Researcher: The target is a DUF4268 domain-containing protein from Flavobacteriales: MFSKKENKEIRVLFYTSFGRYMSNQRSSNGEKIKWLNYPTKIKEIHFKLHCDKKYASIFIDIQHKDEDIRKLYFDQFKELKKPFIQYVGASWSWEKEYKNEIGFNYSRIIRKINDVSIYDQNSWSKIFEFYKSNLLKLEEFWMNFNEVFKQLES

The starting design is a 91-residue minibinder: MKSRKRRAVVTLPDGSSLLVVKRETYEVKENGEEKLIKVQYPNFYRTPEGKLHYWIFPAGKGEADEAADEFLKNPTVENAKKAIKALRKLD

Folding the sequences together gives this model.
Amino acid sequence: MFSKKENKEIRVLFYTSFGRYMSNQRSSNGEKIKWLNYPTKIKEIHFKLHCDKKYASIFIDIQHKDEDIRKLYFDQFKELKKPFIQYVGASWSWEKEYKNEIGFNYSRIIRKINDVSIYDQNSWSKIFEFYKSNLLKLEEFWMNFNEVFKQLES
Amino acid sequence: MKSRKRRAVVTLPDGSSLLVVKRETYEVKENGEEKLIKVQYPNFYRTPEGKLHYWIFPAGKGEADEAADEFLKNPTVENAKKAIKALRKLD
């Protein structure tokens, strides 16, 4: 359908447009934040956004190579599931084992919306609101709880 | 806006730990003056077995505020015990 060049151009436009959509949005503490590359300040924990032809998603990746360490961090999220639901919401899938396309194992906490597409620009505003809404809630959760994850690094 | 964060942690003799965090958010006025608009205390107790208990509370809790602030100034086992006692009263 689309060439590799066209797909790259569409992705650049999509994420550039989302960056612009978020340009005036500040953190819960009033600070400027790189919403597309959120600084969790915890090694191997990343907040990521994805959109393809079928759905959009926001997710937390826990990417420690050592399986026991990865489980430790995933279990810390699970211990905080009640406040996660309170701050962020219940509509997330908690995947202890996720293997990416290259074969790396992650743990992943993910929320999706269906019936949207990166190739349907009419759906982009719905995707951006989905990302914004969830990023703001996730940021507030993270600002309250990140120090317990920092404690695990020591 | 502008924010400040302080934290301290102590391990108690039984292997448990207390982590106290204080987050302050300020409004910065046109003349450069800073007005404190939000104070929040994320506090965490981890049992010797590793189980986490937490309290997220705003300023104005009296004994809990005072114990958290004293612990942040002087993070000792004794001040951790005082802070834990105050936190349990919030349950």

Where do they meet?

Modeller: Four binder strands lie against a mostly helical site. The target offers nonpolar L80, P83, F145 and V148, acidic E79 and E147, polar Q76, N144 and Q151, and a loop from S28 to G30. All structures and binding effects here are predictions, not measurements. Each variant changes the template, the best binder so far, and is compared with it.

Researcher: Does binding rise after Y54V?

Modeller: No, it is predicted to fall. The binder's Y54 rests against target P83 and F145, whereas valine only grazes L80 and F145. It is probably too short to cover this nonpolar patch.

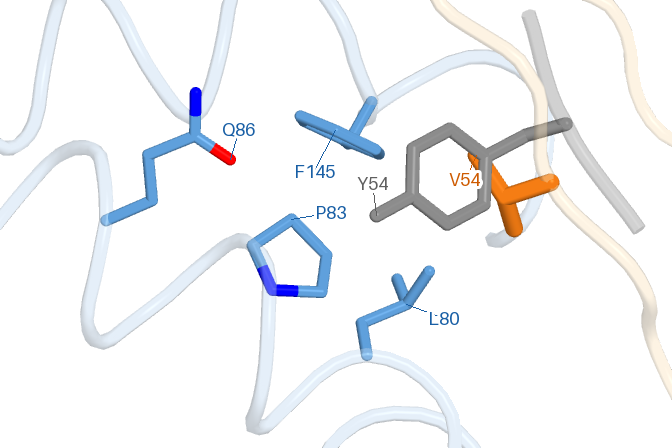
Y54V near target L80, P83 and F145, with the old side chain gray, the new one orange and target residues blue. The close-ups each come from a single predicted structure, whose polar contacts are dashed; the text follows the consensus of the predictions, so the two can differ.

Researcher: Would V9E+L52H bind better or worse than the template?

Modeller: Far worse, by prediction. E9 hydrogen-bonds to target Q151. H52 adds a hydrogen bond to target E79 but leaves L80, and binder R46 loses its bond to Q76. Extra acid near an acidic surface could be costly, as could a polar ring replacing leucine.

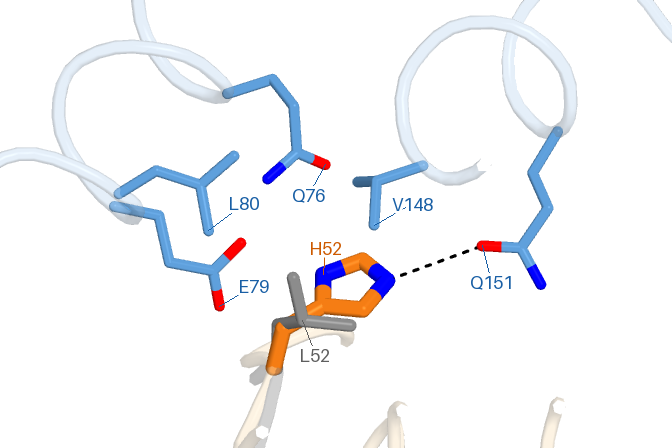
L52H beside target E79, L80 and V148.

Researcher: Is R7L+L52M an improvement?

Modeller: No, it is predicted to be on par, so the template stays. L7 still touches target E147 but cannot form arginine's salt bridge. M52 keeps leucine's contacts with target E79 and V148, though not L80. Neither lost contact appears essential.

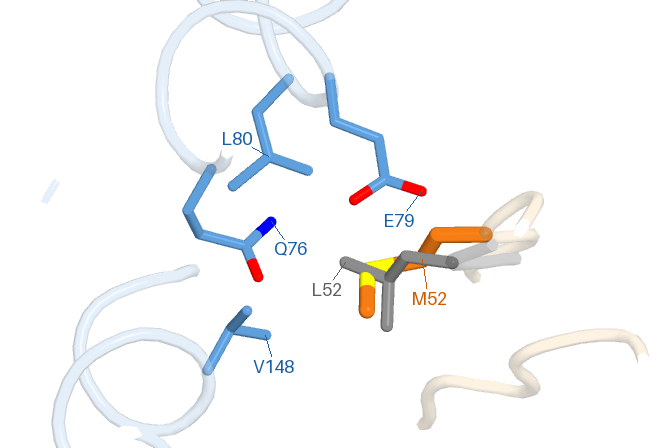
L52M beside target E79, L80 and V148.

Researcher: Does Q40H+Y54R damage the interface?

Modeller: Yes, predicted binding suffers badly, and no reliable pose emerges. In the template, Q40 merely brushes target N144, while Y54 covers P83 and F145. Putting charge on that nonpolar patch is a plausible cause, though Q40H may contribute.

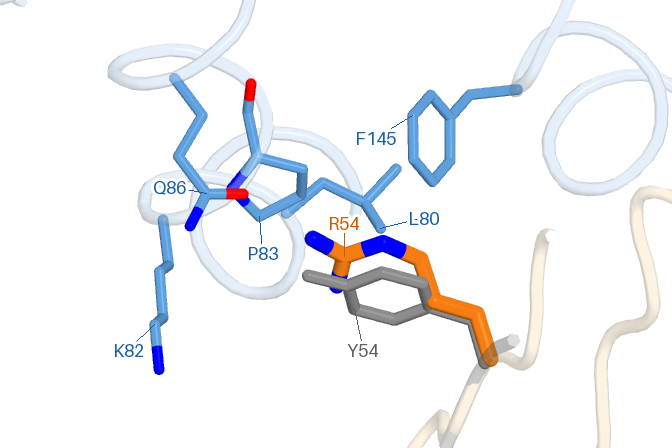
Y54R laid onto the earlier design's pose, near target P83 and F145.

Researcher: I'm deciding whether to order S3A+P42M. Does it bind better or worse?

Modeller: Better, in the prediction, and it becomes the template. A3 stays against target N29 but gives up serine's hydrogen bond to E31. M42 touches target N144, as proline did. The contacts don't explain the gain, though removing proline, which lacks a backbone NH, may suit the strand.

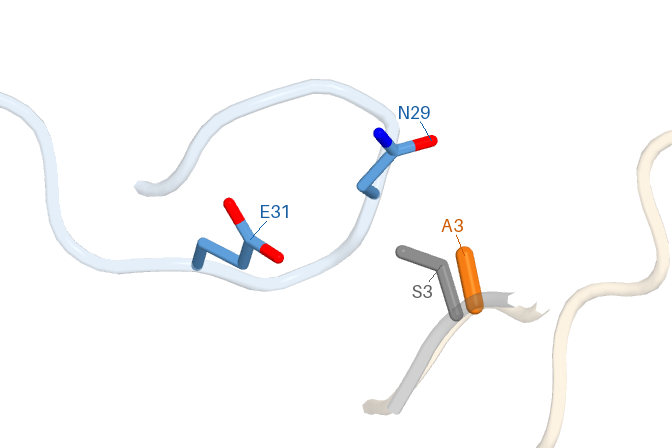
S3A next to target N29 and E31.

Researcher: What about L19F+I56R? Worth it?

Modeller: Probably not; a large drop is predicted, with no dependable pose. The template's L19 lies against target E147 and Q151, and I56 against N144 and F145. A bulkier ring could crowd the first spot, and a charge could disfavor the second.

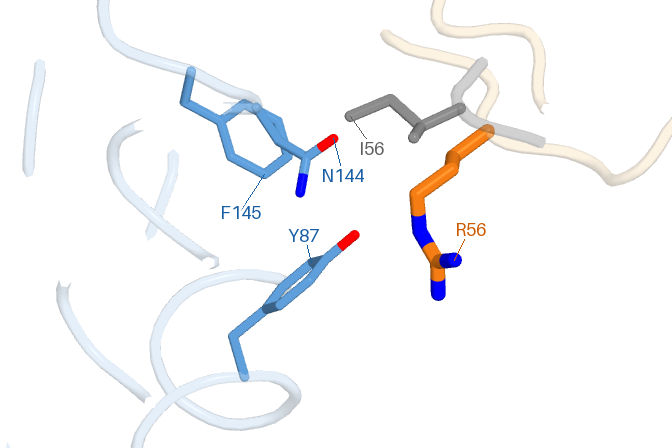
I56R near target Y87, N144 and F145.

Researcher: Does binding rise after V9K+A59S?

Modeller: Yes, it is predicted to rise, and both changes are carried forward. Valine hardly reaches target Q151, but the longer lysine hydrogen-bonds to it. Loop position 59 makes no lasting target contact either way. That points to K9, perhaps helped by its positive charge, although the changes aren't separated.

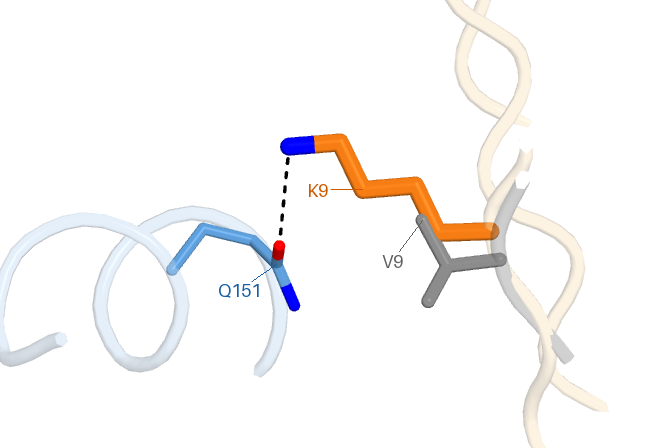
V9K beside target Q151.

Researcher: Would K9D+I56R bind better or worse?

Modeller: Predicted binding is much worse. The short, acidic D9 loses the hydrogen bond to target Q151. R56 bonds to target Y87 and N144 but no longer packs against F145. Either change may be responsible, and the new polar contacts don't rescue the variant.

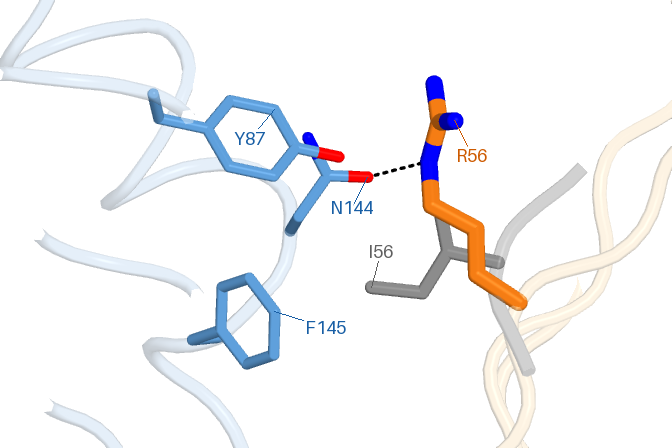
I56R among target Y87, N144 and F145.

Researcher: Is K9Y an improvement?

Modeller: No, it is modelled as level with the template, which keeps K9. Tyrosine leans on target Q151 instead of hydrogen-bonding to it. Packing can apparently stand in for the bond, so positive charge isn't required here.

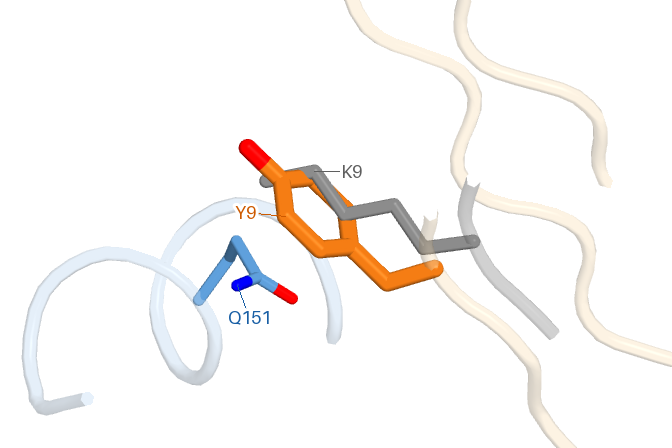
K9Y beside target Q151.

Researcher: Does A3G+T25I harm the interface?

Modeller: No, binding is expected to hold, and the template is unchanged. Glycine, like alanine in this template, only skims target N29 and E31. I25 sits against target N29 as threonine does, suggesting that the hydroxyl is dispensable.

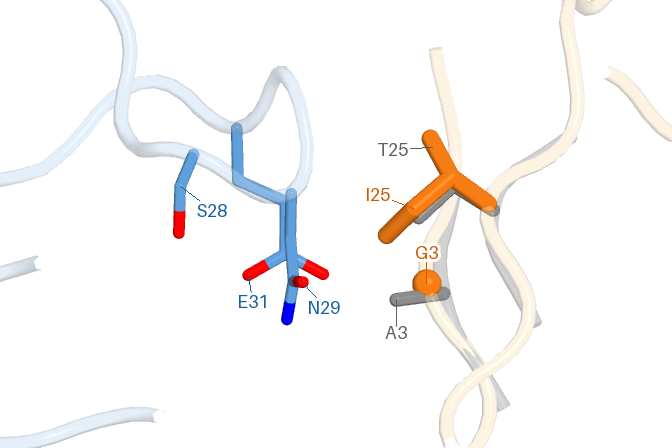
A3G and T25I near target S28, N29 and E31.

Researcher: If I order A3F+R7F, should I expect better or worse binding?

Modeller: Much worse, according to the prediction. F3 presses against target E31, and F7 touches E147 without the salt bridge. R7L loses that bridge with no overall penalty, so I suspect bulky rings fit poorly beside one or both glutamates.

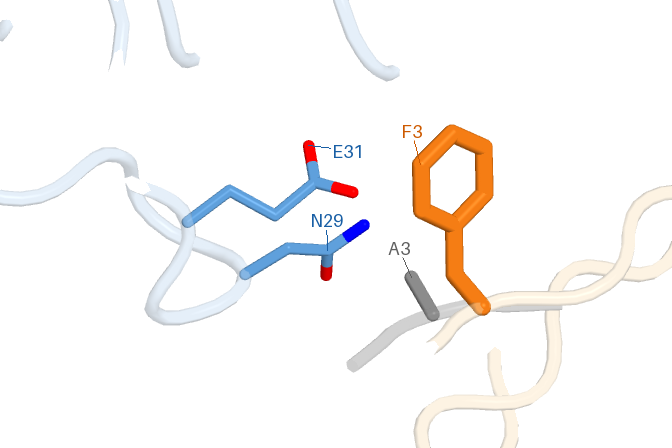
A3F next to target N29 and E31.

Researcher: I'm thinking about T25L. Worth it?

Modeller: Probably, yes. A gain is predicted, making this the template. Leucine contacts target N29 as threonine does, while binder R23 trades packing on N29 for a hydrogen bond to the S28 backbone. Leucine's shape may fit this loop better, but the contacts don't settle why: R23 also bonds to S28 in the neutral A3G+T25I variant.

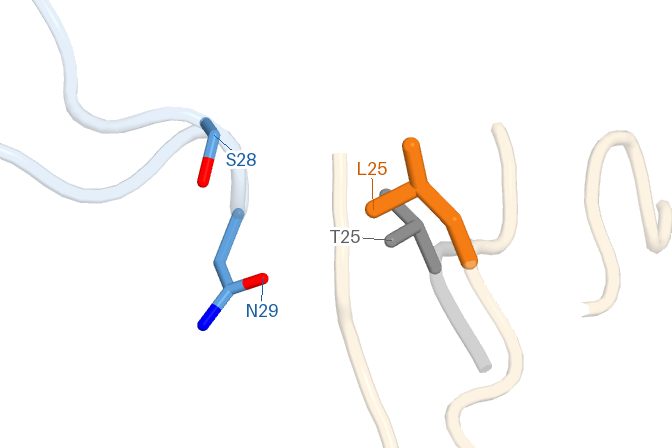
T25L beside target S28 and N29.

Researcher: Does binding rise after A3V+G50A?

Modeller: No, the prediction has it falling. V3 still meets target N29, and position 50 still scarcely touches E79. Binder R23 loses its contacts with target S28 and M143. Added bulk may shift the fit, or the fold may need glycine's flexibility at 50.

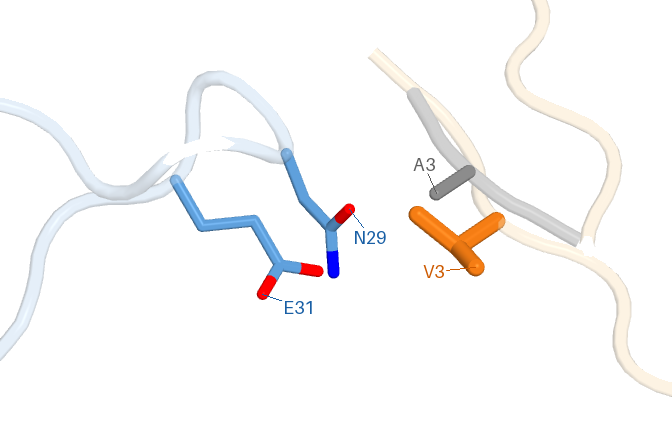
A3V next to target N29 and E31.

Researcher: Would L19A+F44K bind better or worse?

Modeller: Far worse in the prediction, with no trustworthy pose. The template's F44 covers target F145 and V148, and L19 lies against E147 and Q151. Shrinking one and charging the other probably strips away central nonpolar packing, though I can't divide the blame.

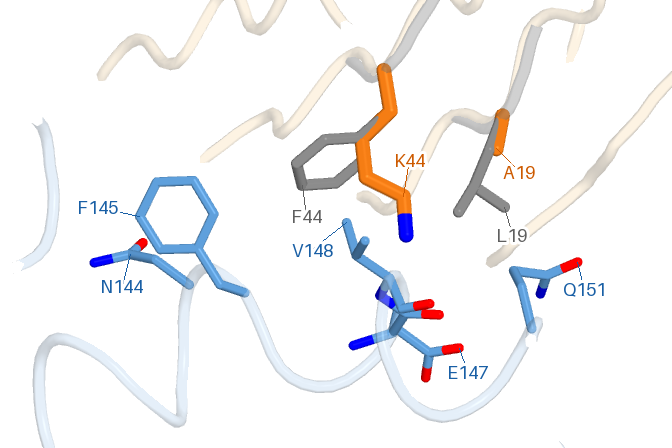
L19A and F44K laid onto the earlier design's pose, near target F145, E147, V148 and Q151.

Researcher: Is I56K an improvement?

Modeller: No, it is a predicted step backward. Lysine hydrogen-bonds to target Y87 and still touches N144, but loses isoleucine's packing on F145. This lone change suggests that nonpolar contact matters more here than a polar bond, consistent with both I56R variants.

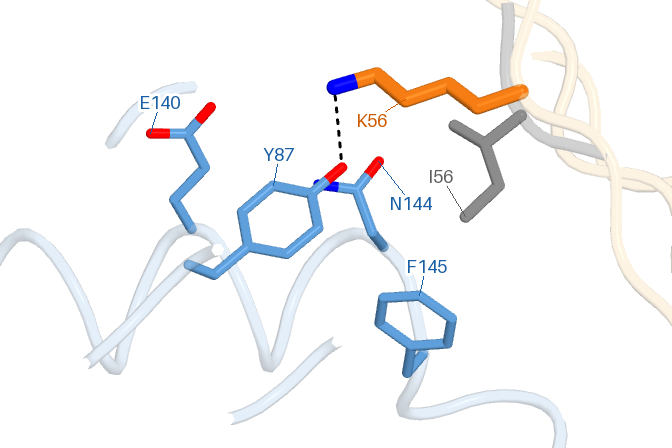
I56K among target Y87, N144 and F145.

Researcher: Does K2M+R7I damage the interface?

Modeller: No, predicted binding holds, and the template stays. K2 only brushes target N29, and methionine makes no stable contact. I7 packs against target E147 in place of the salt bridge, so an aliphatic side chain again seems adequate.

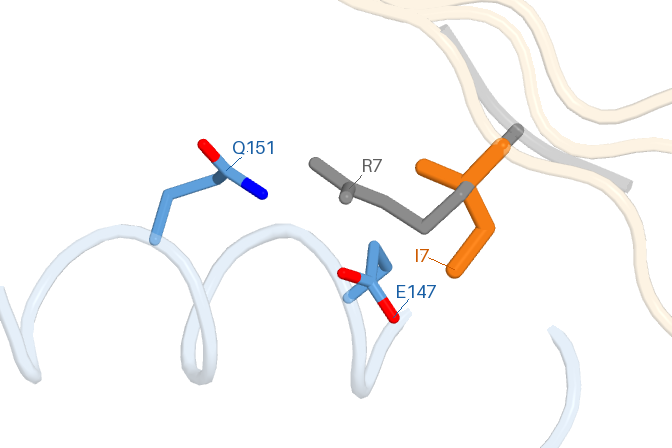
R7I near target E147 and Q151.

Researcher: Before I order L25I+M42P, does it bind better or worse?

Modeller: Predicted binding drops sharply. I25 and P42 still touch target N29 and N144, respectively, but hydrogen bonds vanish elsewhere: binder K9 to target Q151, R23 to S28, and Q40 to N144. Proline may distort the strand, and isoleucine may fit less well than leucine.

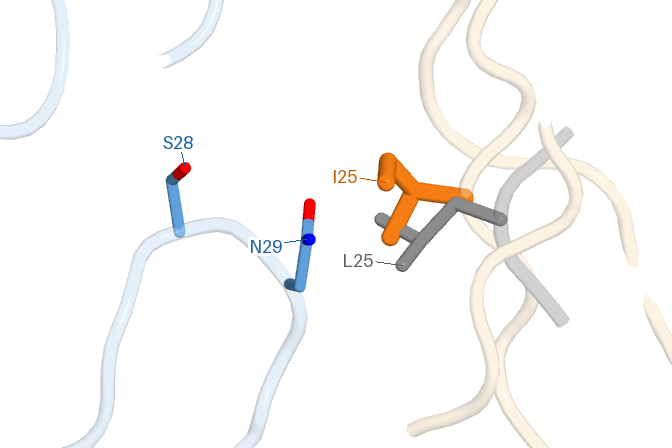
L25I beside target S28 and N29.

Researcher: And R7P+R46K? Worth it?

Modeller: Probably not; binding is predicted to fall. K46 loses arginine's hydrogen bond to target Q76 and its salt bridge to E79, so charge alone doesn't preserve them. P7 swaps the salt bridge to target E147 for packing and may disturb its strand. Either could account for the drop.

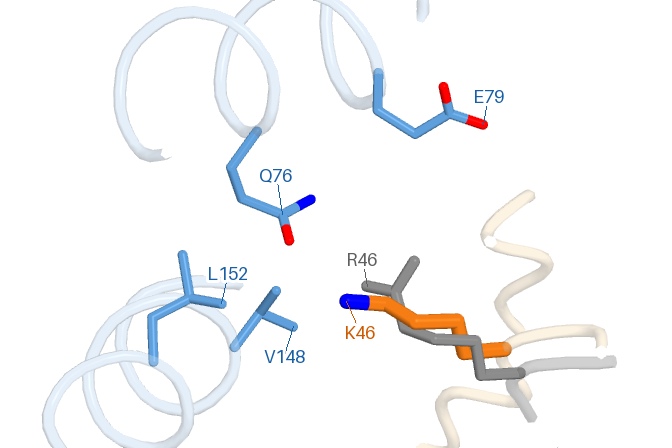
R46K near target Q76, E79 and L152.

Researcher: Which design comes out best overall?

Modeller: The one carrying S3A+V9K+T25L+P42M+A59S, with a confidently modelled interface and far better predicted binding than the start: MKARKRRAKVTLPDGSSLLVVKRELYEVKENGEEKLIKVQYMNFYRTPEGKLHYWIFPSGKGEADEAADEFLKNPTVENAKKAIKALRKLD

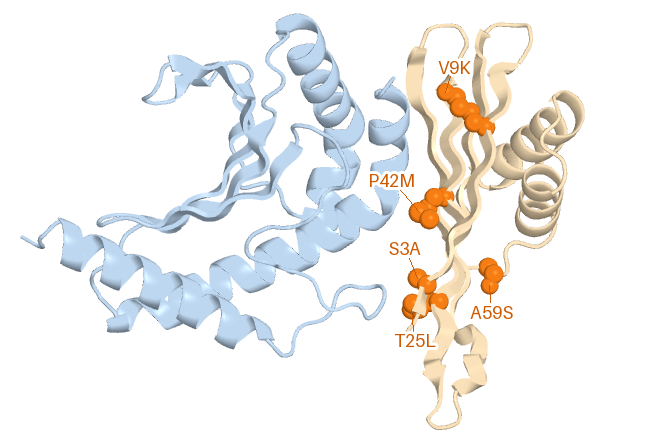
The whole final complex, with the target pale blue, the binder pale orange and side chains that differ from the start as orange spheres.

Researcher: So what does this target want from a binder?

Modeller: The predictions favor nonpolar cover around target F145, supplied by the binder's aromatic F44 and Y54 and aliphatic I56, with L19 and L52 alongside. Around that core, they favor arginine at binder position 46 for target Q76 and E79, lysine or tyrosine at 9 for Q151, and leucine at 25 for N29. Methionine at 42 and a tiny residue at 3 also look suitable, while 7 accepts arginine, leucine or isoleucine.

They argue against shrinking Y54 or putting charge at binder positions 44, 54 or 56. Acids at 9, bulk at 3, a ring at 7 and proline at 7 or 42 also look unfavorable, though that evidence comes from paired changes.